The target is a bacterial protein containing a polymerase nucleotidyl transferase domain, and the sequence here may cover only that domain. Its binding site spans helices, strands and loops, mixing hydrophobic side chains with charged ones.

Target sequence: MLTSFTQGEKMKKTLKQNVLAKLHALKPELAARYRVKGMELFGSVSRDEQHGKSDIDLLVEFSENADMFDLVGLGLFLEERLHRKVDVIPKKALRAELQSAVLAEAIVV

The starting design, a helical minibinder of 92 residues: SREEYKRIAREERKKGKPDPKMVEAFLRAMRRVLKQGGIDYIFKLIKNDPDAMTYTVKILSQLYGDLTPEQREKLKKFIKENVSEEDRKKLN

Predicted complex (target, then binder):
Amino acid sequence: MLTSFTQGEKMKKTLKQNVLAKLHALKPELAARYRVKGMELFGSVSRDEQHGKSDIDLLVEFSENADMFDLVGLGLFLEERLHRKVDVIPKKALRAELQSAVLAEAIVV
Amino acid sequence: SREEYKRIAREERKKGKPDPKMVEAFLRAMRRVLKQGGIDYIFKLIKNDPDAMTYTVKILSQLYGDLTPEQREKLKKFIKENVSEEDRKKLN
């Protein structure tokens, strides 16, 4: 049974909204320190389908001069800031057969 | 920080014993990329970065059982073409 508070999404604070706000605030630092050009949230959190401590799935476009340490460092940094596991997937690493589905649900940060 | 992790990785390569925390971080990153993308993207990231190359090849070798036959062949070819004979000895 739903009450007006739980049924009315206009008052609901979601994990998605919280994560997006935190990522947006971090954008300048991520660009400067980890060569991040863009980020998109996808997966269960983007669909509001998270269960328990769901991982945060993040599609990331890196600058052309990015390296493996940028990828690893970004993941560690975000896990520290978001207090949840973060799966960083480079946009250019996404397999072609997955691109349509992932991009259809992705939310630009 | 990114620069701190790069410095630590370079120092551990010189000593031959990598930082376990860095190894774990690389393992997680590799598994995620392998599952979603492909080993070719990992090769692109490390091809011109000797500090990252030895670490990443070691980690991919630890994941060998998890690699597909195609990925295993690509790894063998990458090692043959891009990893010095000296650095290959450090893999085992």

All structures and effects on binding were computed, not measured. In each round a script changed the template, meaning the best design so far, and only a variant that ranked higher replaced it.

## Round 1: G37W

The G37W variant was predicted to be a far worse binder than the template, and was dropped. Binder G37 sat in the loop after helix 2, just brushing target A93 and R95. With tryptophan there, the binder could no longer be placed reliably on the target, so there were no new contacts to interpret. Glycine fits tight spaces and allows backbone angles that other residues find costly, so my guess is that the large ring either crowded the target or distorted the turn.

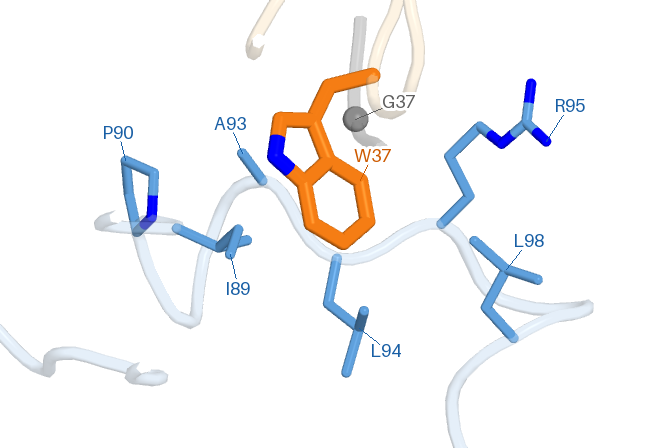
G37W near target A93 and R95, with the old residue in gray, the new one in orange and target residues in blue. Each close-up shows one of several predicted models, with close polar atoms joined by dashes; the text follows the consensus of the predictions, so the two can differ.

## Round 2: R32I+Q36Y

Compared with the template, R32I+Q36Y was predicted to enhance affinity, and both changes were carried forward. On binder helix 2, R32 had formed a salt bridge with target D87. Isoleucine gave that up but packed against both D87 and I89. Binder Y36 kept the glutamine's contact with target I89 and its backbone hydrogen bond to R95, and also reached F42. Elsewhere, binder Y5 gained contact with target F69, and binder K35 a backbone hydrogen bond to target R95. More nonpolar contact along the target's strand plausibly helped, though I can't divide the credit between the changes.

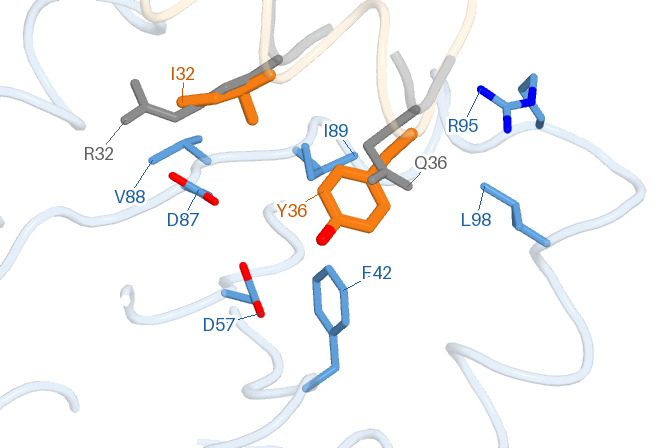
R32I+Q36Y with target F42, D87, I89 and R95.

## Round 3: K6E+I32V

As far as predicted binding went, K6E+I32V was neutral, and the template stayed. On binder helix 1, K6 had paired with target D67 and rested against F69. Glutamate lost both interactions and put a negative charge beside D67, while binder A52 also lost touch with target F69. The smaller valine at binder position 32 still reached target D87 and I89. Unless the two changes offset each other, the lysine's salt bridge was worth little.

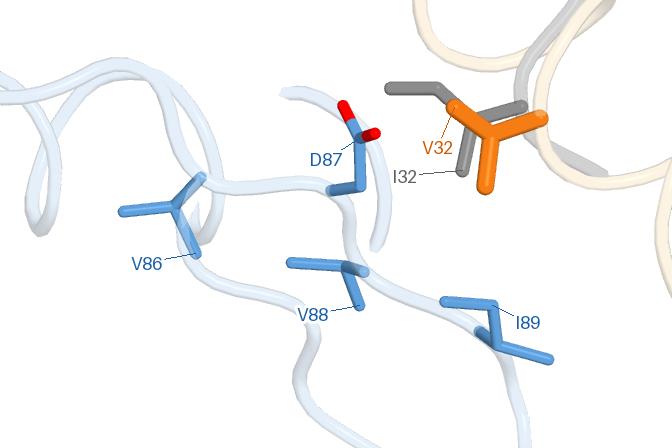
I32V beside target D87 and I89.

## Round 4: Y5V+K44R

Taken as a pair, Y5V+K44R appeared binding-neutral in the prediction and was not kept. Y5, on binder helix 1, had lain across target F69, G73 and L76, whereas the shorter valine reached only F69. On helix 3, binder K44 had grazed target E64, and arginine found no lasting partner. The tyrosine's wider footprint apparently added little.

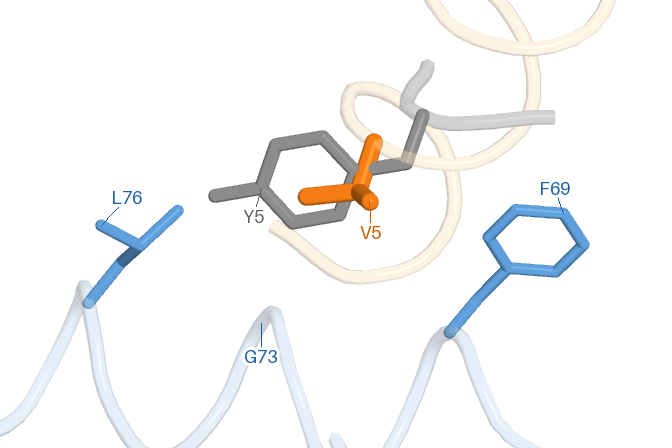
Y5V with target F69, G73 and L76.

## Round 5: L45Y

I'd call L45Y a predicted loser for binding, and it was discarded. L45, on binder helix 3, had packed against target D67 and M68. Tyrosine touched the same pair, but two helix 2 contacts disappeared: binder F26 with target M68, and binder V33 with target P90. This suggests that the larger, more polar ring disturbed a closely fitted patch. A replacement can keep its own contacts while costing its neighbours theirs.

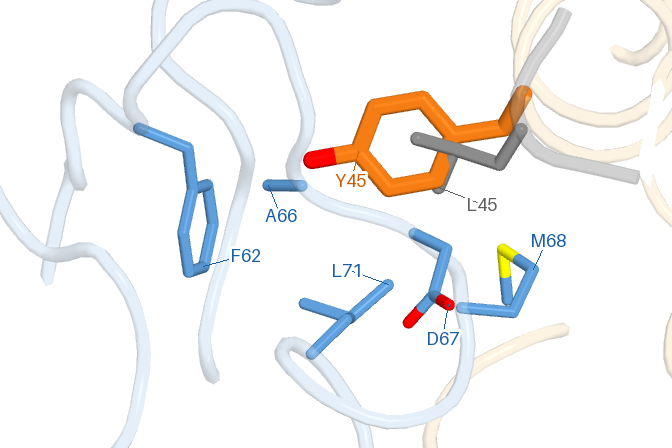
L45Y among target A66, D67, M68 and L71.

## Round 6: R2N

Following R2N, modelled binding was essentially unaltered, so arginine stayed. At the start of helix 1, binder R2 had made salt bridges with target D67 and D70 and touched F69, but also sat near the positive R35. Asparagine kept the F69 contact and hydrogen-bonded to D70. Losing attraction and repulsion together may have come out about even.

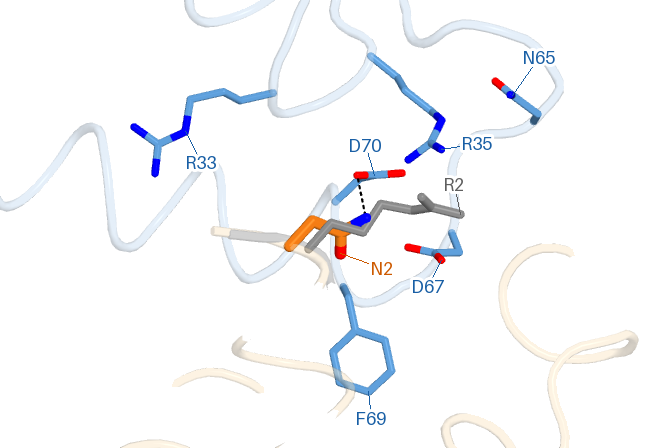
R2N near target R35, D67, F69 and D70.

## Round 7: Y5R

The Y5R variant was computed to be about as good a binder as the template, which remained in place. The binder tyrosine's packing against target F69, G73 and L76 shrank to a glancing contact between arginine and F69. As in round 4, this position did not seem to need an aromatic ring.

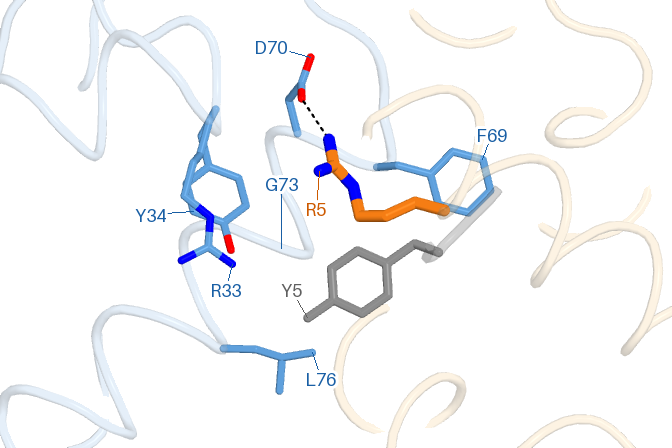
Y5R with target Y34, F69, G73 and L76.

## Round 8: R13F+Y36Q

Relative to the template, R13F+Y36Q was predicted to raise affinity, and it became the new template. On binder helix 1, R13 had lacked a consistent partner, whereas phenylalanine settled against target F69. Binder position 36 returned to glutamine, touching target I89 and L94 but losing the F42 contact and the backbone bond to R95.

Other helix 1 contacts shifted too. Binder K6 and R10 gained salt bridges to target D70 and D67 respectively, while binder R2 lost its bridge to D67 and binder Y5 left F69. The new pairing of aromatic rings is a tempting explanation, since it can shield nonpolar surface from water, but neither change was tried alone.

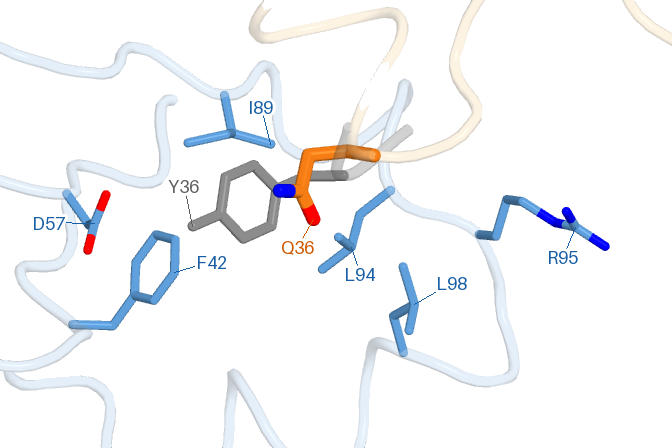
Y36Q with target F42, I89, L94 and R95.

## Round 9: I46Y

For modelled binding, I46Y was neutral and was not adopted. Isoleucine and tyrosine at this binder helix 3 position both leaned on target M68. Among the surrounding shifts, binder K44 gained a salt bridge to target E64 and binder R10 lost its bridge to target D67. Position 46 seemed to have room for a ring that its neighbour, position 45, had tolerated poorly.

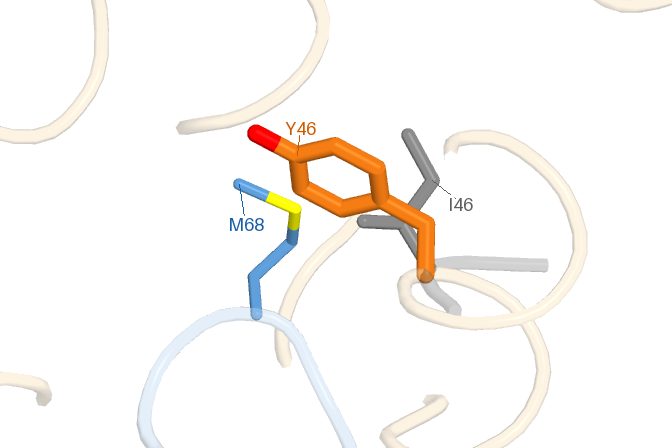
I46Y beside target M68.

## Round 10: R2E+V33F

Taken together, R2E+V33F appeared to disfavor binding in the model, and both were dropped. Glutamate at binder position 2 lost the arginine's salt bridge to target D70, keeping only its contact with R33. On helix 2, binder V33 had rested on target P90, and phenylalanine extended to A93 as well. Binder Q36 and G38 gained backbone hydrogen bonds to the target, but Q36 lost target L94 and binder Y41 lost target K92. The charge reversal, the added bulk or both could have been responsible.

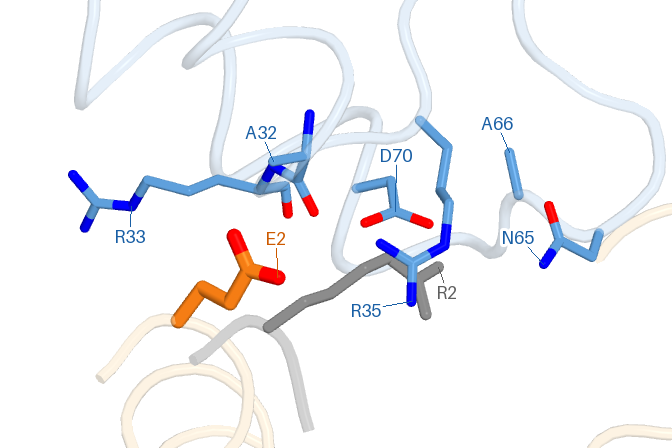
R2E near target R33, R35 and D70.

## Round 11: Q62E

I'd call Q62E neutral for predicted binding, and the template was unchanged. Neither glutamine nor glutamate at this position on binder helix 4 held any contact with the target, which probably explains why the added charge made so little difference.

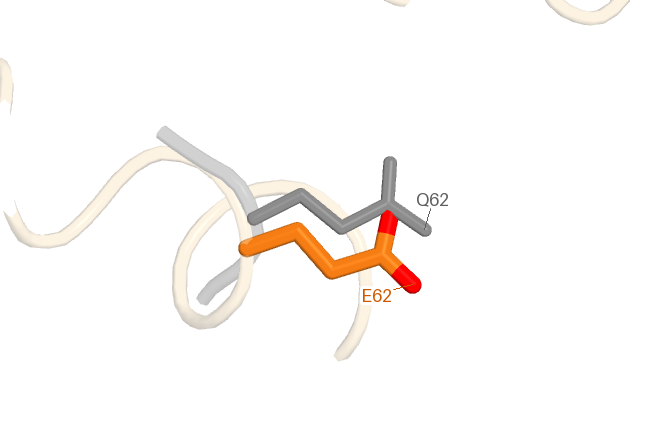
Q62E, with no target residue close enough to be drawn.

## Round 12: Y5K

After Y5K, computed binding was about the same, so tyrosine remained. In this template binder Y5 lay against target Y34. Lysine lost that contact and sat near the like-charged target R33, at no evident cost. With valine, arginine and lysine all tolerated, position 5 looked peripheral to the interface.

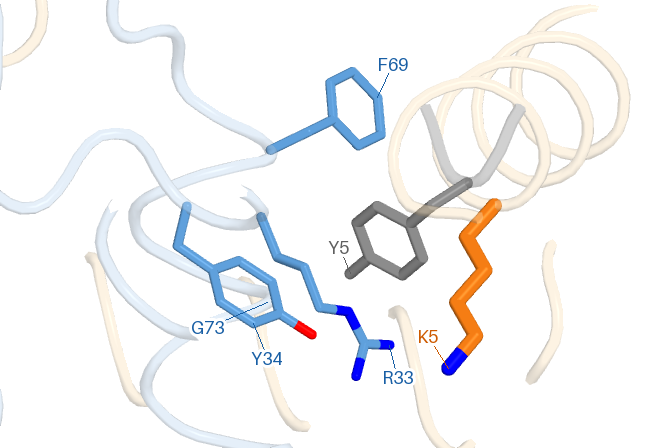
Y5K beside target R33 and Y34.

## Round 13: R10I

The R10I variant was predicted to be a better binder than the template, and replaced it. On helix 1, binder R10 had bridged to target D67 while touching F69. Isoleucine kept only the F69 contact. Nearby, binder R2 regained its bridge to target D67, binder K6 traded its bridge with target D70 for packing on F69, and binder F13 lost contact with F69.

A compact hydrophobic side chain may suit that ring better than a long, charged one, which is costly to immobilize and to strip of water. The gain belonged to this single change, though it may have acted partly through the neighbours.

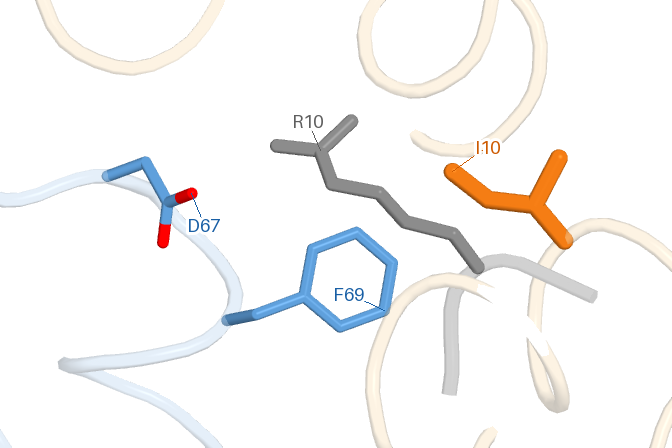
R10I with target D67 and F69.

## Round 14: Y55E

Compared with the template, Y55E was predicted to enhance affinity, and it was carried forward. Y55, on binder helix 4, had touched target F69, whereas glutamate had no stable contact, so the local picture did not explain the gain. Farther away, binder R2 left target D67, D70 and the like-charged R35 to pair with E80. Binder E3 formed a salt bridge with target R33, although binder K6 also came near that positive charge. Removing the ring may have let helix 1 settle differently.

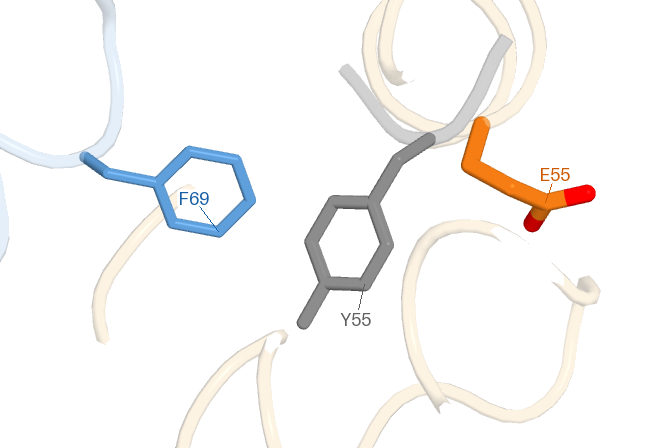
Y55E with target F69.

## Round 15: K35R

In terms of expected binding, K35R was neutral and was not kept. Binder K35, on helix 2, had no regular partner in this template, and arginine reached target D87 to form a salt bridge. Binder R28 already paired with that aspartate, so a second positive charge may have had little to add.

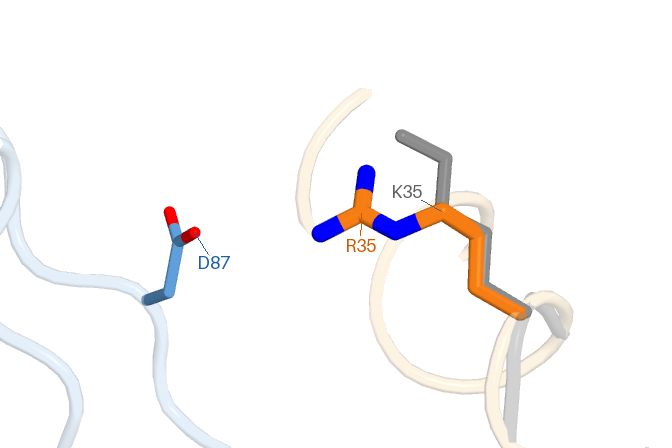
K35R beside target D87.

## Round 16: R28Y

On its own, R28Y appeared binding-neutral in the prediction, and arginine stayed. On helix 2, binder R28 had bridged to target E79 and D87 and hydrogen-bonded to the V86 backbone, while lying against the positive K85. Tyrosine instead hydrogen-bonded to target D55 and D87 and packed against K85 and D87. Binder K35 and Q36 also regained backbone hydrogen bonds with target R95. One polar network apparently substituted for another.

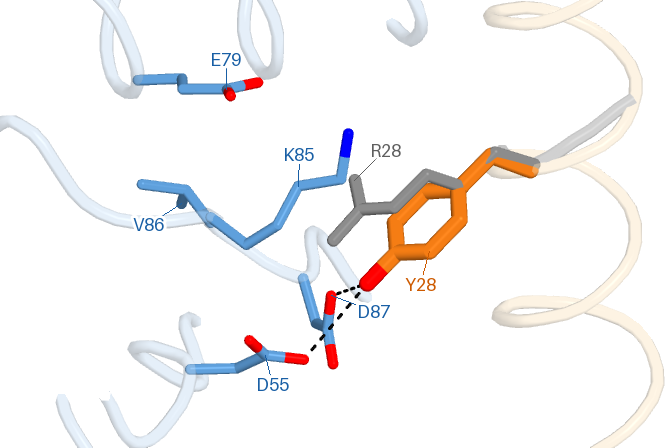
R28Y among target D55, E79, K85, V86 and D87.

## Round 17: L67M

I'd call L67M neutral for modelled binding, and it was not adopted. Binder L67 sat in a loop with no sustained target contact, and the similarly hydrophobic methionine made none either.

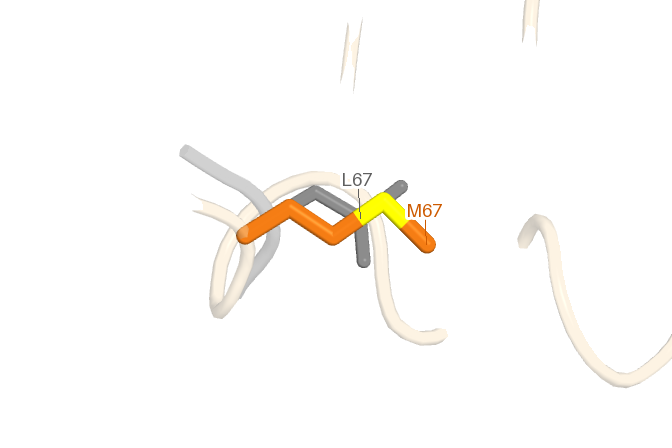
L67M, with no target residue near enough to be shown.

## The best design and what the predictions favor

The best design was the template from round 14, which differed from the start by R10I+R13F+R32I+Y55E. It ranked far above the start in predicted binding, and its interface was modelled with confidence.

Its sequence: SREEYKRIAIEEFKKGKPDPKMVEAFLRAMRIVLKQGGIDYIFKLIKNDPDAMTETVKILSQLYGDLTPEQREKLKKFIKENVSEEDRKKLN

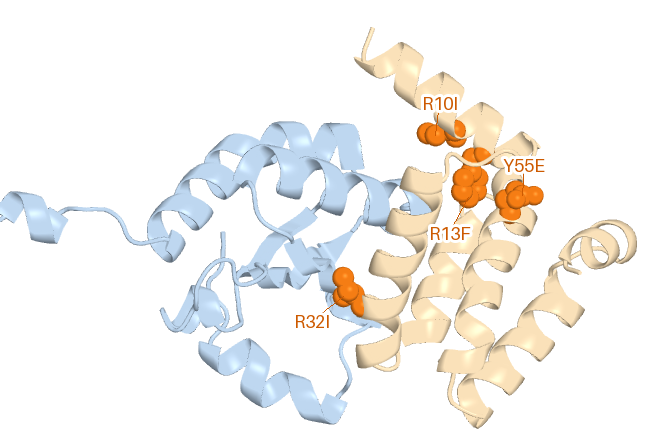
The whole final complex, with the target in pale blue, the binder in pale orange and side chains that differ from the start as orange spheres.

The predictions favor hydrophobic cover over the target helix bearing M68 and F69. In the final model, binder I10, F13, F26 and A52 surrounded target F69, while binder F26, M30 and L45 met target M68. Binder A25 and A29 fitted against target L76 and L71 respectively. Next to this patch, binder I32, V33, Q36 and Y41 covered the target stretch from D87 to L94, where a branched aliphatic residue seemed to suit position 32. Several of these residues, including F26, M30 and Y41, were never varied, so their importance is inferred from contacts alone.

The polar contacts looked more interchangeable. Binder position 28 accepted arginine or tyrosine, both able to hydrogen-bond to acidic target residues, and an extra salt bridge from position 35 brought no predicted gain. Position 5 tolerated varied chemistry, and position 55 did better as glutamate than as tyrosine despite leaving the interface.

The predictions argue against tryptophan in place of binder G37, tyrosine in place of L45, and the combination R2E+V33F. They favor keeping that glycine and that leucine, with nonpolar side chains facing target M68, F69 and I89.